# Exploring a minibinder's interface with N-alpha-acetyltransferase 20

The starting design is a 91-residue minibinder with three helices, modelled with its first and third helices lying against N-alpha-acetyltransferase 20 from Protostomia. All structures and outcomes here come from computation rather than measurement.

Target sequence: MICSNLTMSHWPEYFQVAESPSGEIMGYIMGKAEGQGENWHGHITALTVSPNYRRLGLAAMLIEFLEKVSEKKQAYFVDLFVRVSNKVAIKMYQQLGYIVYRTVLEYYNGNPDEDAFDMRKALSRDVKKKSVIPLTHPVRPEEID

Starting design: MSPEEKFVADARQLAAEAEELGLDEGGNEPTEKQLAVLYRMKAQRVGLEAEAAEVEAELRRSNSEEAREELAYIRVLIKIIDHRLAHAGIQ

In silico complex, binder last:
């Protein structure tokens, strides 16, 4: 399943690219570390897998890479935003251990605007899993830390 | 600014644009707001091409590994932008 000829670029630490031997983009992940105190976490800013390379487990590999970098940085959790309508991505993240932590109202601009789910996965530093107890109410984008 | 710092800044700018654009769900035409982001990515691409040209000239003079690595990273960013633009049907 994993392509043995996959070329990965990884500069900066939260940036990883999978290229075919011919130099085609197979997929990439972009992220950052952010937050203070117990909100110190890794954030998936972007994840793309080219249609020609889907169903090869590449998305899981790229996410695992970012999770490992986040563990090394002593993060408590990893999070991401996803459109509430993107059921395929939501299901994929749930299968990888992410949960819907909260809804962020009108996070994505459009006509109409669209809500995001803020999805989280606790890392080993969050021993008591405090970071993944879901909020009981939605939030506005300006309320995000 | 060091080449690493410049790449980090460029990568962060691209990542912020990609997050604003959202995950690509396929098949749909971009909204006006998504088009604005895509054209900002296209503008960033022009700057990256200029940077690549400068680094290529430096690489020819110095044959340094640092210049080679810098060029490779700039080209990856350009490929990522091209991938997003092509998926949205933008030349």
């Amino acid at each position: 399943m994993i392509c043995s000829n996959l070329t990965m670029s990884h500069w900066p630490e939260y940036f990883q690219v999978a290229e075919s031997p011919s130099g085609e983009i197979m997929g990439y992940i972009m992220g950052k570390a952010e937050g203070q105190g117990e909100n110190w976490h890794g954030h998936i800013t972007a994840l793309t897998v080219s249609p020609n390379y889907r169903r090869l487990g590449l998305a899981a590999m790229l996410i695992e890479f970012l999770e490992k970098v986040s563990e090394k940085k002593q993060a408590y959790f990893v999070d991401l935003f996803v459109r509430v309508s993107n059921k395929v991505a939501i299901k994929m993240y749930q299968q990888l251990g992410y949960i819907v932590y909260r809804t962020v109202l009108e996070y994505y601009n459009g006509n109409p605007d669209e809500d995001a789910f803020d999805m989280r996965k606790a890392l080993s530093r969050d021993v008591k899993k405090k970071s993944v107890i879901p909020l009981t109410h939605p939030v506005r984008p300006e309320e995000i830390d | 600014m060091s080449p690493e710092e410049k790449f980090v800044a460029d990568a962060r700018q691209l990542a912020a644009e990609a997050e604003e654009l959202g995950l690509d769900e396929g098949g749909n035409e971009p909204t006006e707001k998504q088009l604005a982001v895509l054209y900002r990515m296209k503008a960033q691409r022009v700057g990256l091409e200029a940077e690549a040209a400068e680094v290529e000239a430096e690489l020819r003079r110095s044959n340094s590994e640092e210049a080679r690595e810098e060029l490779a990273y700039i080209r990856v960013l350009i490929k990522i932008i091209d991938h997003r633009l092509a998926h949205a049907g933008i030349q």

On helix 1, the binder's Phe7 rests against target Trp11, Pro12 and Phe15, while its Leu14 and Ala15 meet target Met30. On helix 3, Ile80 covers target Phe15, Tyr28 and Met30. Helix 2 reaches target Asn109 through Lys33. Each variant is compared with its parent, the best design so far.

## 1. What does A11K do on helix 1?

The binder's Ala11 only grazes target Pro12.

Prediction: The ranking is about the same, and the parent stays. Lysine brushes target Glu13 without forming a salt bridge, so its charge appears to add little.

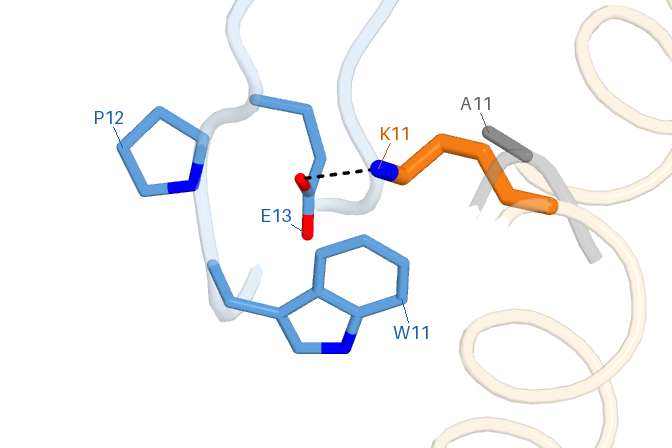
A11K near target Trp11, Pro12 and Glu13, with the old side chain gray, the new one orange and target residues blue. In every panel, a dashed line is a polar contact in that particular model; the discussion ignores those that don't recur across predictions.

## 2. How does A15F fare?

Ala15, on binder helix 1, sits against target Met30 and Thr45.

Prediction: The variant ranks lower and is dropped. It cannot be placed reliably on the target, possibly because a space that suits a methyl group cannot hold an aromatic ring.

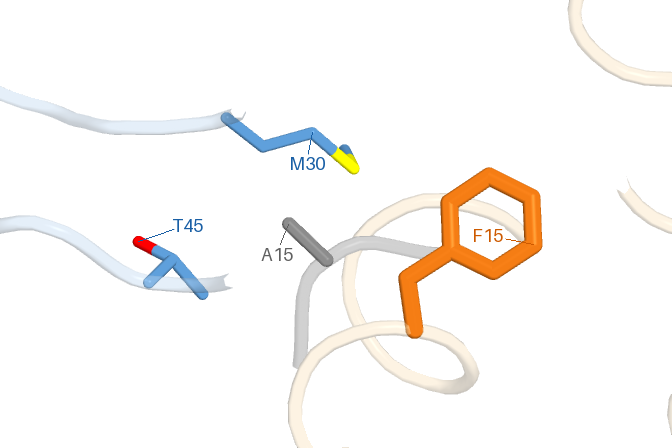
A15F beside target Met30 and Thr45.

## 3. What follows from Q34N?

Gln34, on binder helix 2, lightly contacts target Arg83. Asparagine shortens the side chain while keeping its amide.

Prediction: There is little change, so the parent remains. Asn34 skims target Arg83 and Asn109, and binder His83 picks up a contact with target Ser50. Either amide seems acceptable in this parent.

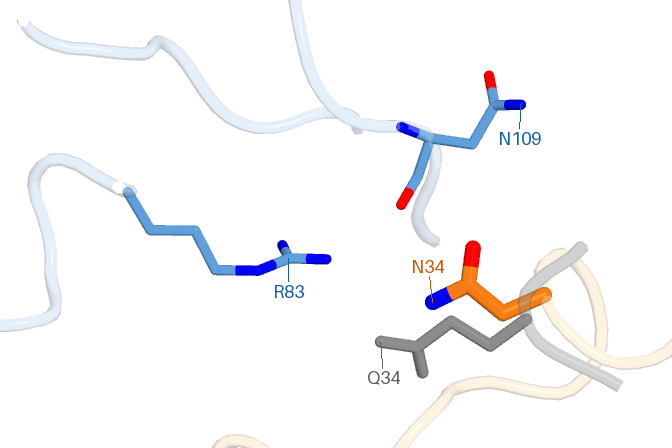
Q34N with target Arg83 and Asn109.

## 4. What is the effect of A18L?

Ala18, on binder helix 1, just reaches target Ala46.

Prediction: The modelled interface improves greatly, and A18L becomes the parent. Leucine nestles against target Tyr28, Met30 and Ala46, probably filling hydrophobic space on the target's strands that alanine leaves open. Binder Thr31 also gains contact with target Gly110.

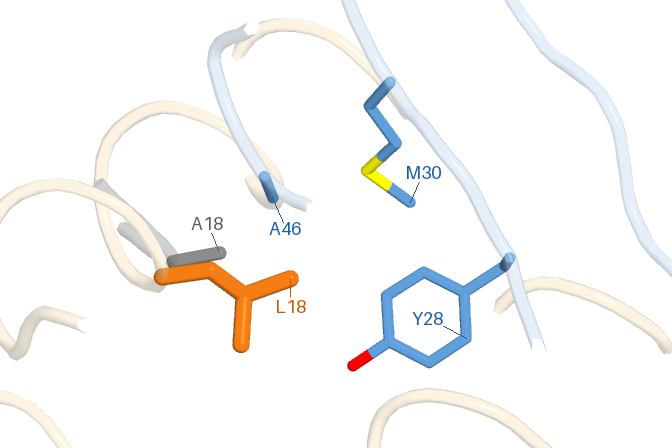
A18L among target Tyr28, Met30 and Ala46.

## 5. How does the loop respond to G26N?

Gly26, between the binder's first two helices, has no consistent target contact.

Prediction: This is a predicted loss, and glycine stays. Asn26 makes only a faint contact with target Ser85, which does not explain the result. The loop may need a backbone shape that glycine adopts more easily.

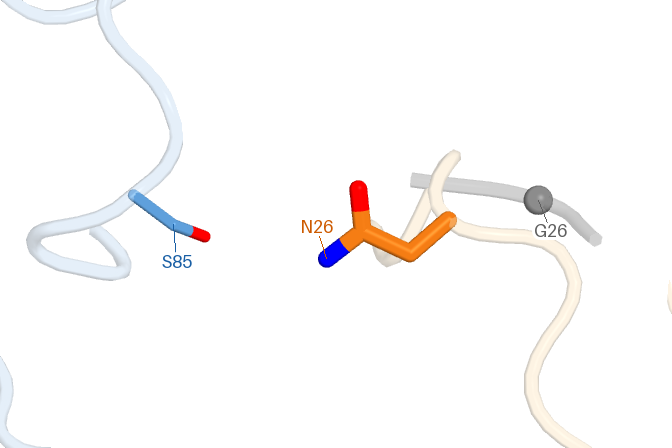
G26N near target Ser85, with the old binder laid onto the new pose.

## 6. What happens with L23E?

In the parent, binder loop residue Leu23 brushes target Leu47, Arg83 and Asn86.

Prediction: Predicted affinity rises, making A18L+L23E the parent. Glu23 forms a backbone hydrogen bond with target Arg83. A negative side chain may also suit the arginine's surroundings better than a loosely packed leucine, although no salt bridge appears.

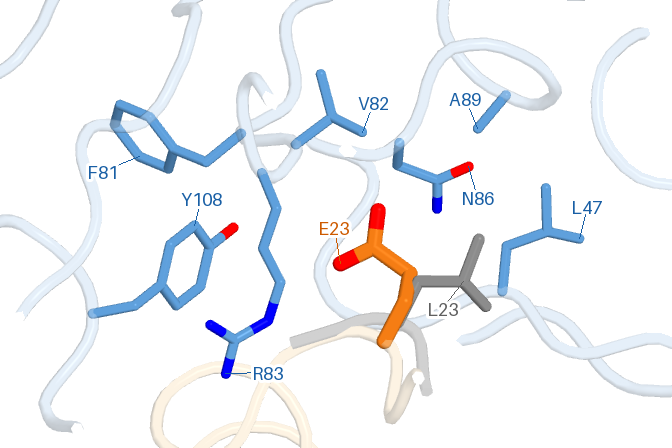
L23E with nearby target residues including Leu47, Arg83 and Asn86.

## 7. How does K79R compare?

Lys79, on binder helix 3, forms a salt bridge with target Glu19, hydrogen-bonds to the backbone of target Gly23 and lies against target Ile25.

Prediction: The variant is predicted to bind worse and is set aside. Arginine keeps these interactions, and binder Glu23 even adds contacts with target Arg83 and Asn86, so the contacts leave the loss unexplained.

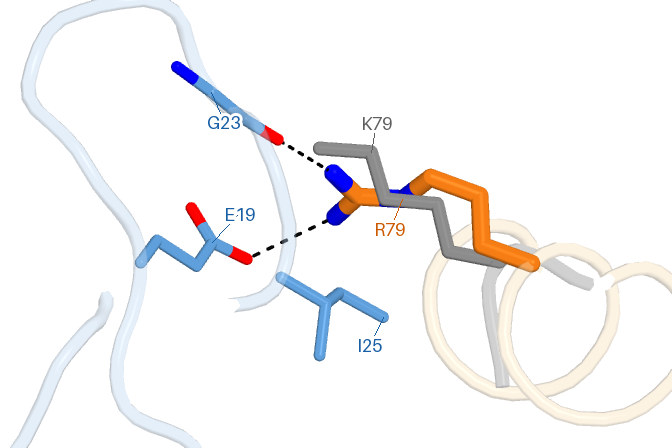
K79R beside target Glu19, Gly23 and Ile25.

## 8. What does H83L change?

His83, on binder helix 3, rests on target Ile25 and hydrogen-bonds to target Ser50.

Prediction: The modelled interface deteriorates sharply, so histidine stays. Leucine only skims target Ile25, Tyr28, Thr48 and Ser50. Distant contacts shift too: binder Phe7 loses target Phe15, and binder Glu4 moves from target Pro12 to His10. Histidine's polar ring may help hold the whole binder in position.

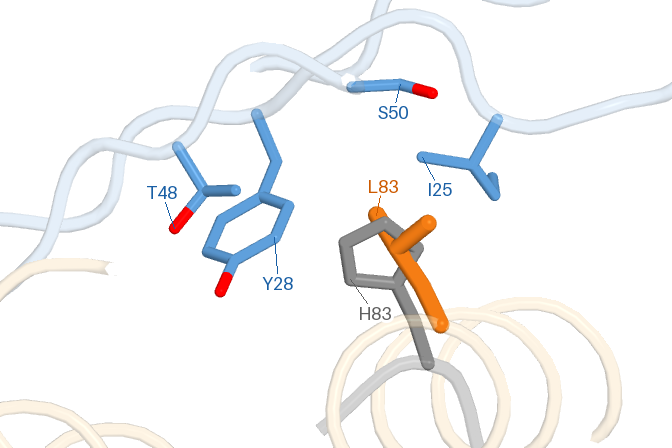
H83L with target Ile25, Tyr28, Thr48 and Ser50.

## 9. What does A11K do in the current parent?

With A18L+L23E in place, binder Ala11 lightly touches target Phe15 and Met30.

Prediction: The variant ranks about level and is not kept. Lysine now makes a salt bridge with target Glu13, hydrogen-bonds to the backbones of target Glu13 and Gly31, and presses against target Phe15 and Met30. However, binder Phe7 loses its packing against target Pro12 and Phe15, so gains and losses may cancel.

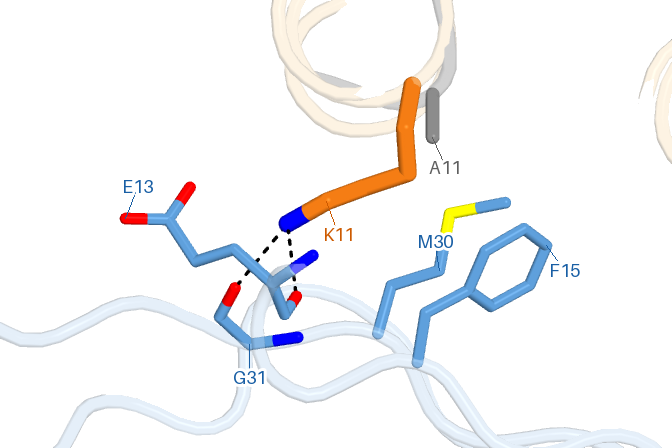
A11K among target Glu13, Phe15, Met30 and Gly31.

## 10. Where does E69L rank?

Glu69, on binder helix 3, makes marginal contact with target Ser9.

Prediction: It roughly ties with the parent, which stays. Leucine finds no lasting partner, suggesting that this position is peripheral. Binder Glu23 adds contacts with target Arg83 and Asn86, to no evident benefit.

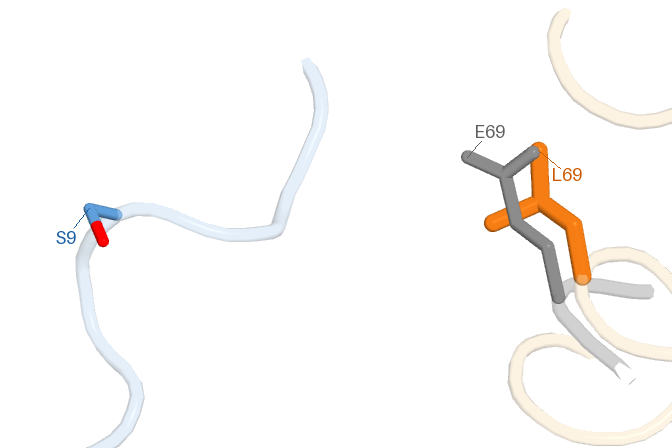
E69L near target Ser9.

## 11. What comes of F7Y?

Phe7, on binder helix 1, lies against target Pro12 and Phe15. The mutation adds a hydroxyl to its ring.

Prediction: Predicted affinity falls, and phenylalanine is retained. Tyrosine contacts target Trp11 instead, while binder Glu4 loses target Pro12. The hydroxyl may be awkward to bury in this nonpolar patch.

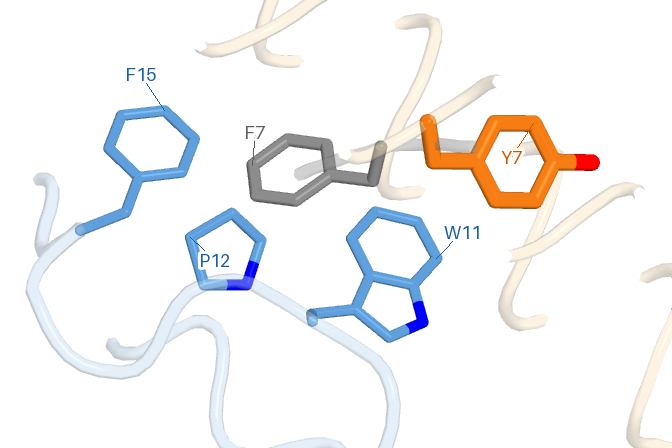
F7Y beside target Trp11, Pro12 and Phe15.

## 12. How does E19Y affect the interface?

The binder's own Glu19, on helix 1, hydrogen-bonds to target His43 and sits against both it and target Thr45.

Prediction: The predicted loss is large, and the parent stands. No dependable binding arrangement emerges. Replacing the carboxylate with a bulky ring could both break the hydrogen bond and crowd the target's strand.

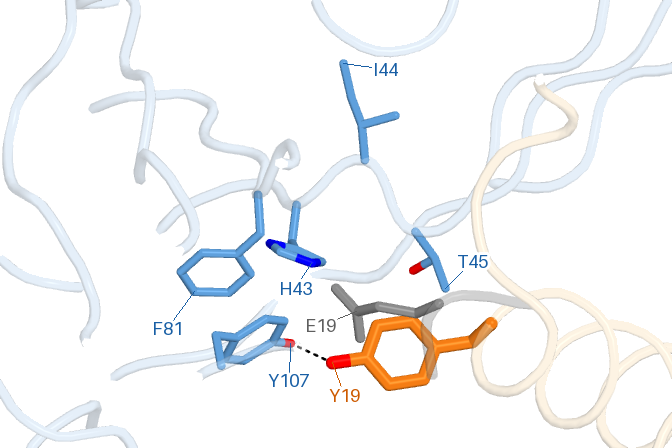
E19Y with target His43, Ile44, Thr45, Phe81 and Tyr107.

## 13. What about Q34I?

In this parent, binder Gln34 hydrogen-bonds to the backbone of target Asn109.

Prediction: The variant ranks far lower and is discarded. Its placement on the target is uncertain. Isoleucine is branched and has no side-chain hydrogen-bonding group. Since asparagine is tolerated, albeit in an earlier parent, a polar amide may matter more here than length.

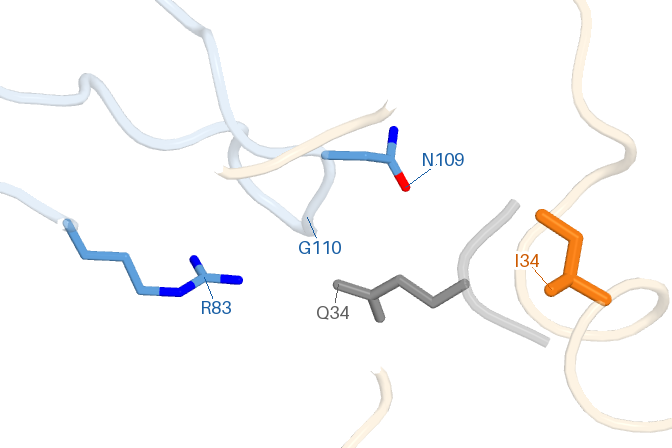
Q34I laid onto the parent's pose, near target Arg83, Asn109 and Gly110.

## 14. What does E20M bring?

Glu20, on binder helix 1, has only glancing contact with target Tyr108.

Prediction: The ranking hardly moves, and the parent is kept. Methionine touches that tyrosine just as faintly, so it probably buries little surface. Binder Glu23 gains contacts with target Arg83 and Asn86, while binder Glu19 loses packing against target His43.

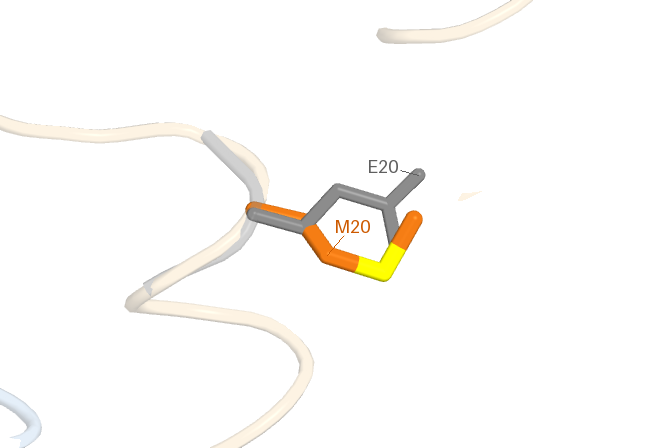
E20M, with no target residue close enough to be drawn.

## 15. How does L18A fare?

Binder Leu18 sits against target Tyr28, Met30 and Ala46. This mutation restores the original alanine with L23E still present.

Prediction: The modelled interface deteriorates, so leucine stays. Alanine merely grazes target Ala46, and binder Leu14 and Ile80 both lose their packing against target Met30. Leu18 appears to support a shared hydrophobic cluster.

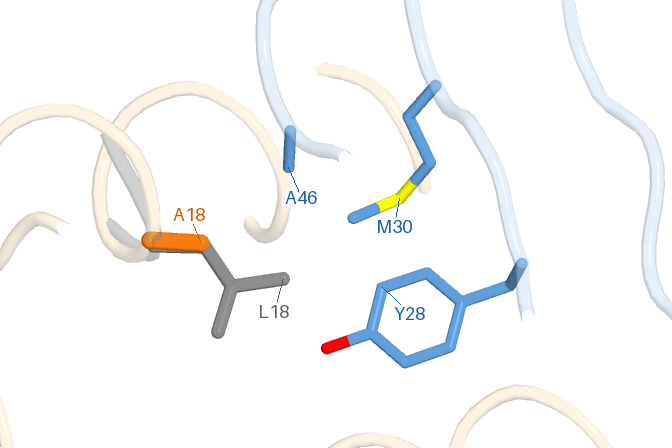
L18A beside target Tyr28, Met30 and Ala46.

## 16. What is the result of G22Y?

Binder loop residue Gly22 lightly contacts target Arg83 and Tyr108.

Prediction: Predicted affinity falls steeply, and glycine remains. The variant has no trustworthy position on the target. Tyrosine may be too large here, or may distort the loop between binder Leu21 and Glu23, which both bond to target Arg83 in the parent.

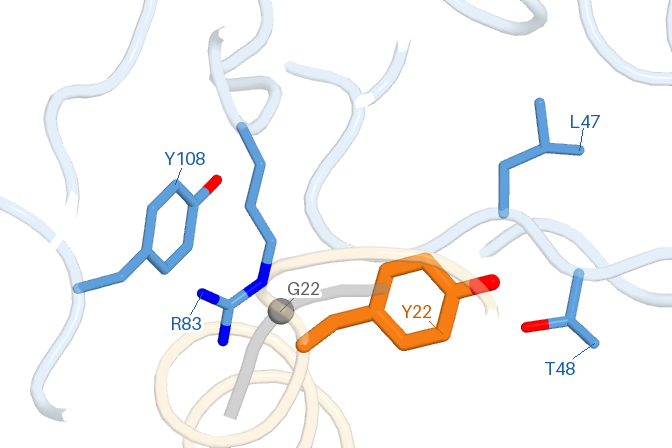
G22Y laid onto the parent's pose, near target Leu47, Thr48, Arg83 and Tyr108.

## 17. How does K33R compare?

Lys33, on binder helix 2, leans against target Asn109.

Prediction: The modelled interface is essentially unchanged, and the parent stays. Arginine makes the same contact, suggesting that either long, positive side chain serves.

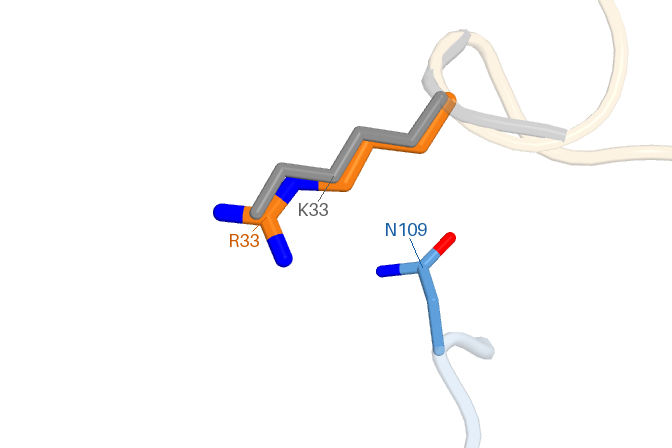
K33R next to target Asn109.

## What this target wants from a binder

The best design is A18L+L23E, which ranks far higher than the start and has a confidently predicted interface.

Final design: MSPEEKFVADARQLAAELEELGEDEGGNEPTEKQLAVLYRMKAQRVGLEAEAAEVEAELRRSNSEEAREELAYIRVLIKIIDHRLAHAGIQ

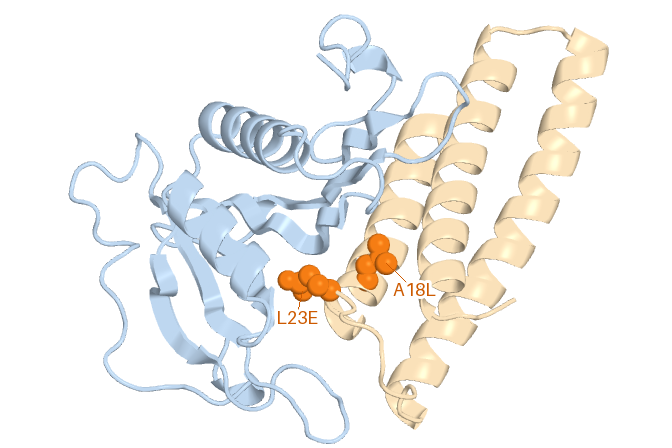
The final complex, with the target pale blue, the binder pale orange and the side chains of A18L+L23E as orange spheres.

The predictions favor hydrophobic coverage of target Phe15, Tyr28, Met30 and Ala46. Leucine at binder position 18 brings the largest predicted gain, working alongside Leu14 and Ile80, while binder Phe7 covers target Pro12 and Phe15.

Around that core, they favor polar side chains on the binder: Glu19 facing target His43, Glu23 near target Arg83, an amide at position 34 near target Asn109, Lys79 paired with target Glu19, and His83 reaching target Ser50. The mutations tried at binder positions 11, 20, 33 and 69 make little difference, even when they add contacts.

The predictions argue against aromatic bulk at binder positions 15, 19 and 22, and against aliphatic replacements at 34 and 83. They also favor keeping the binder's loop glycines, Gly22 and Gly26, and avoiding even the conservative mutations F7Y and K79R.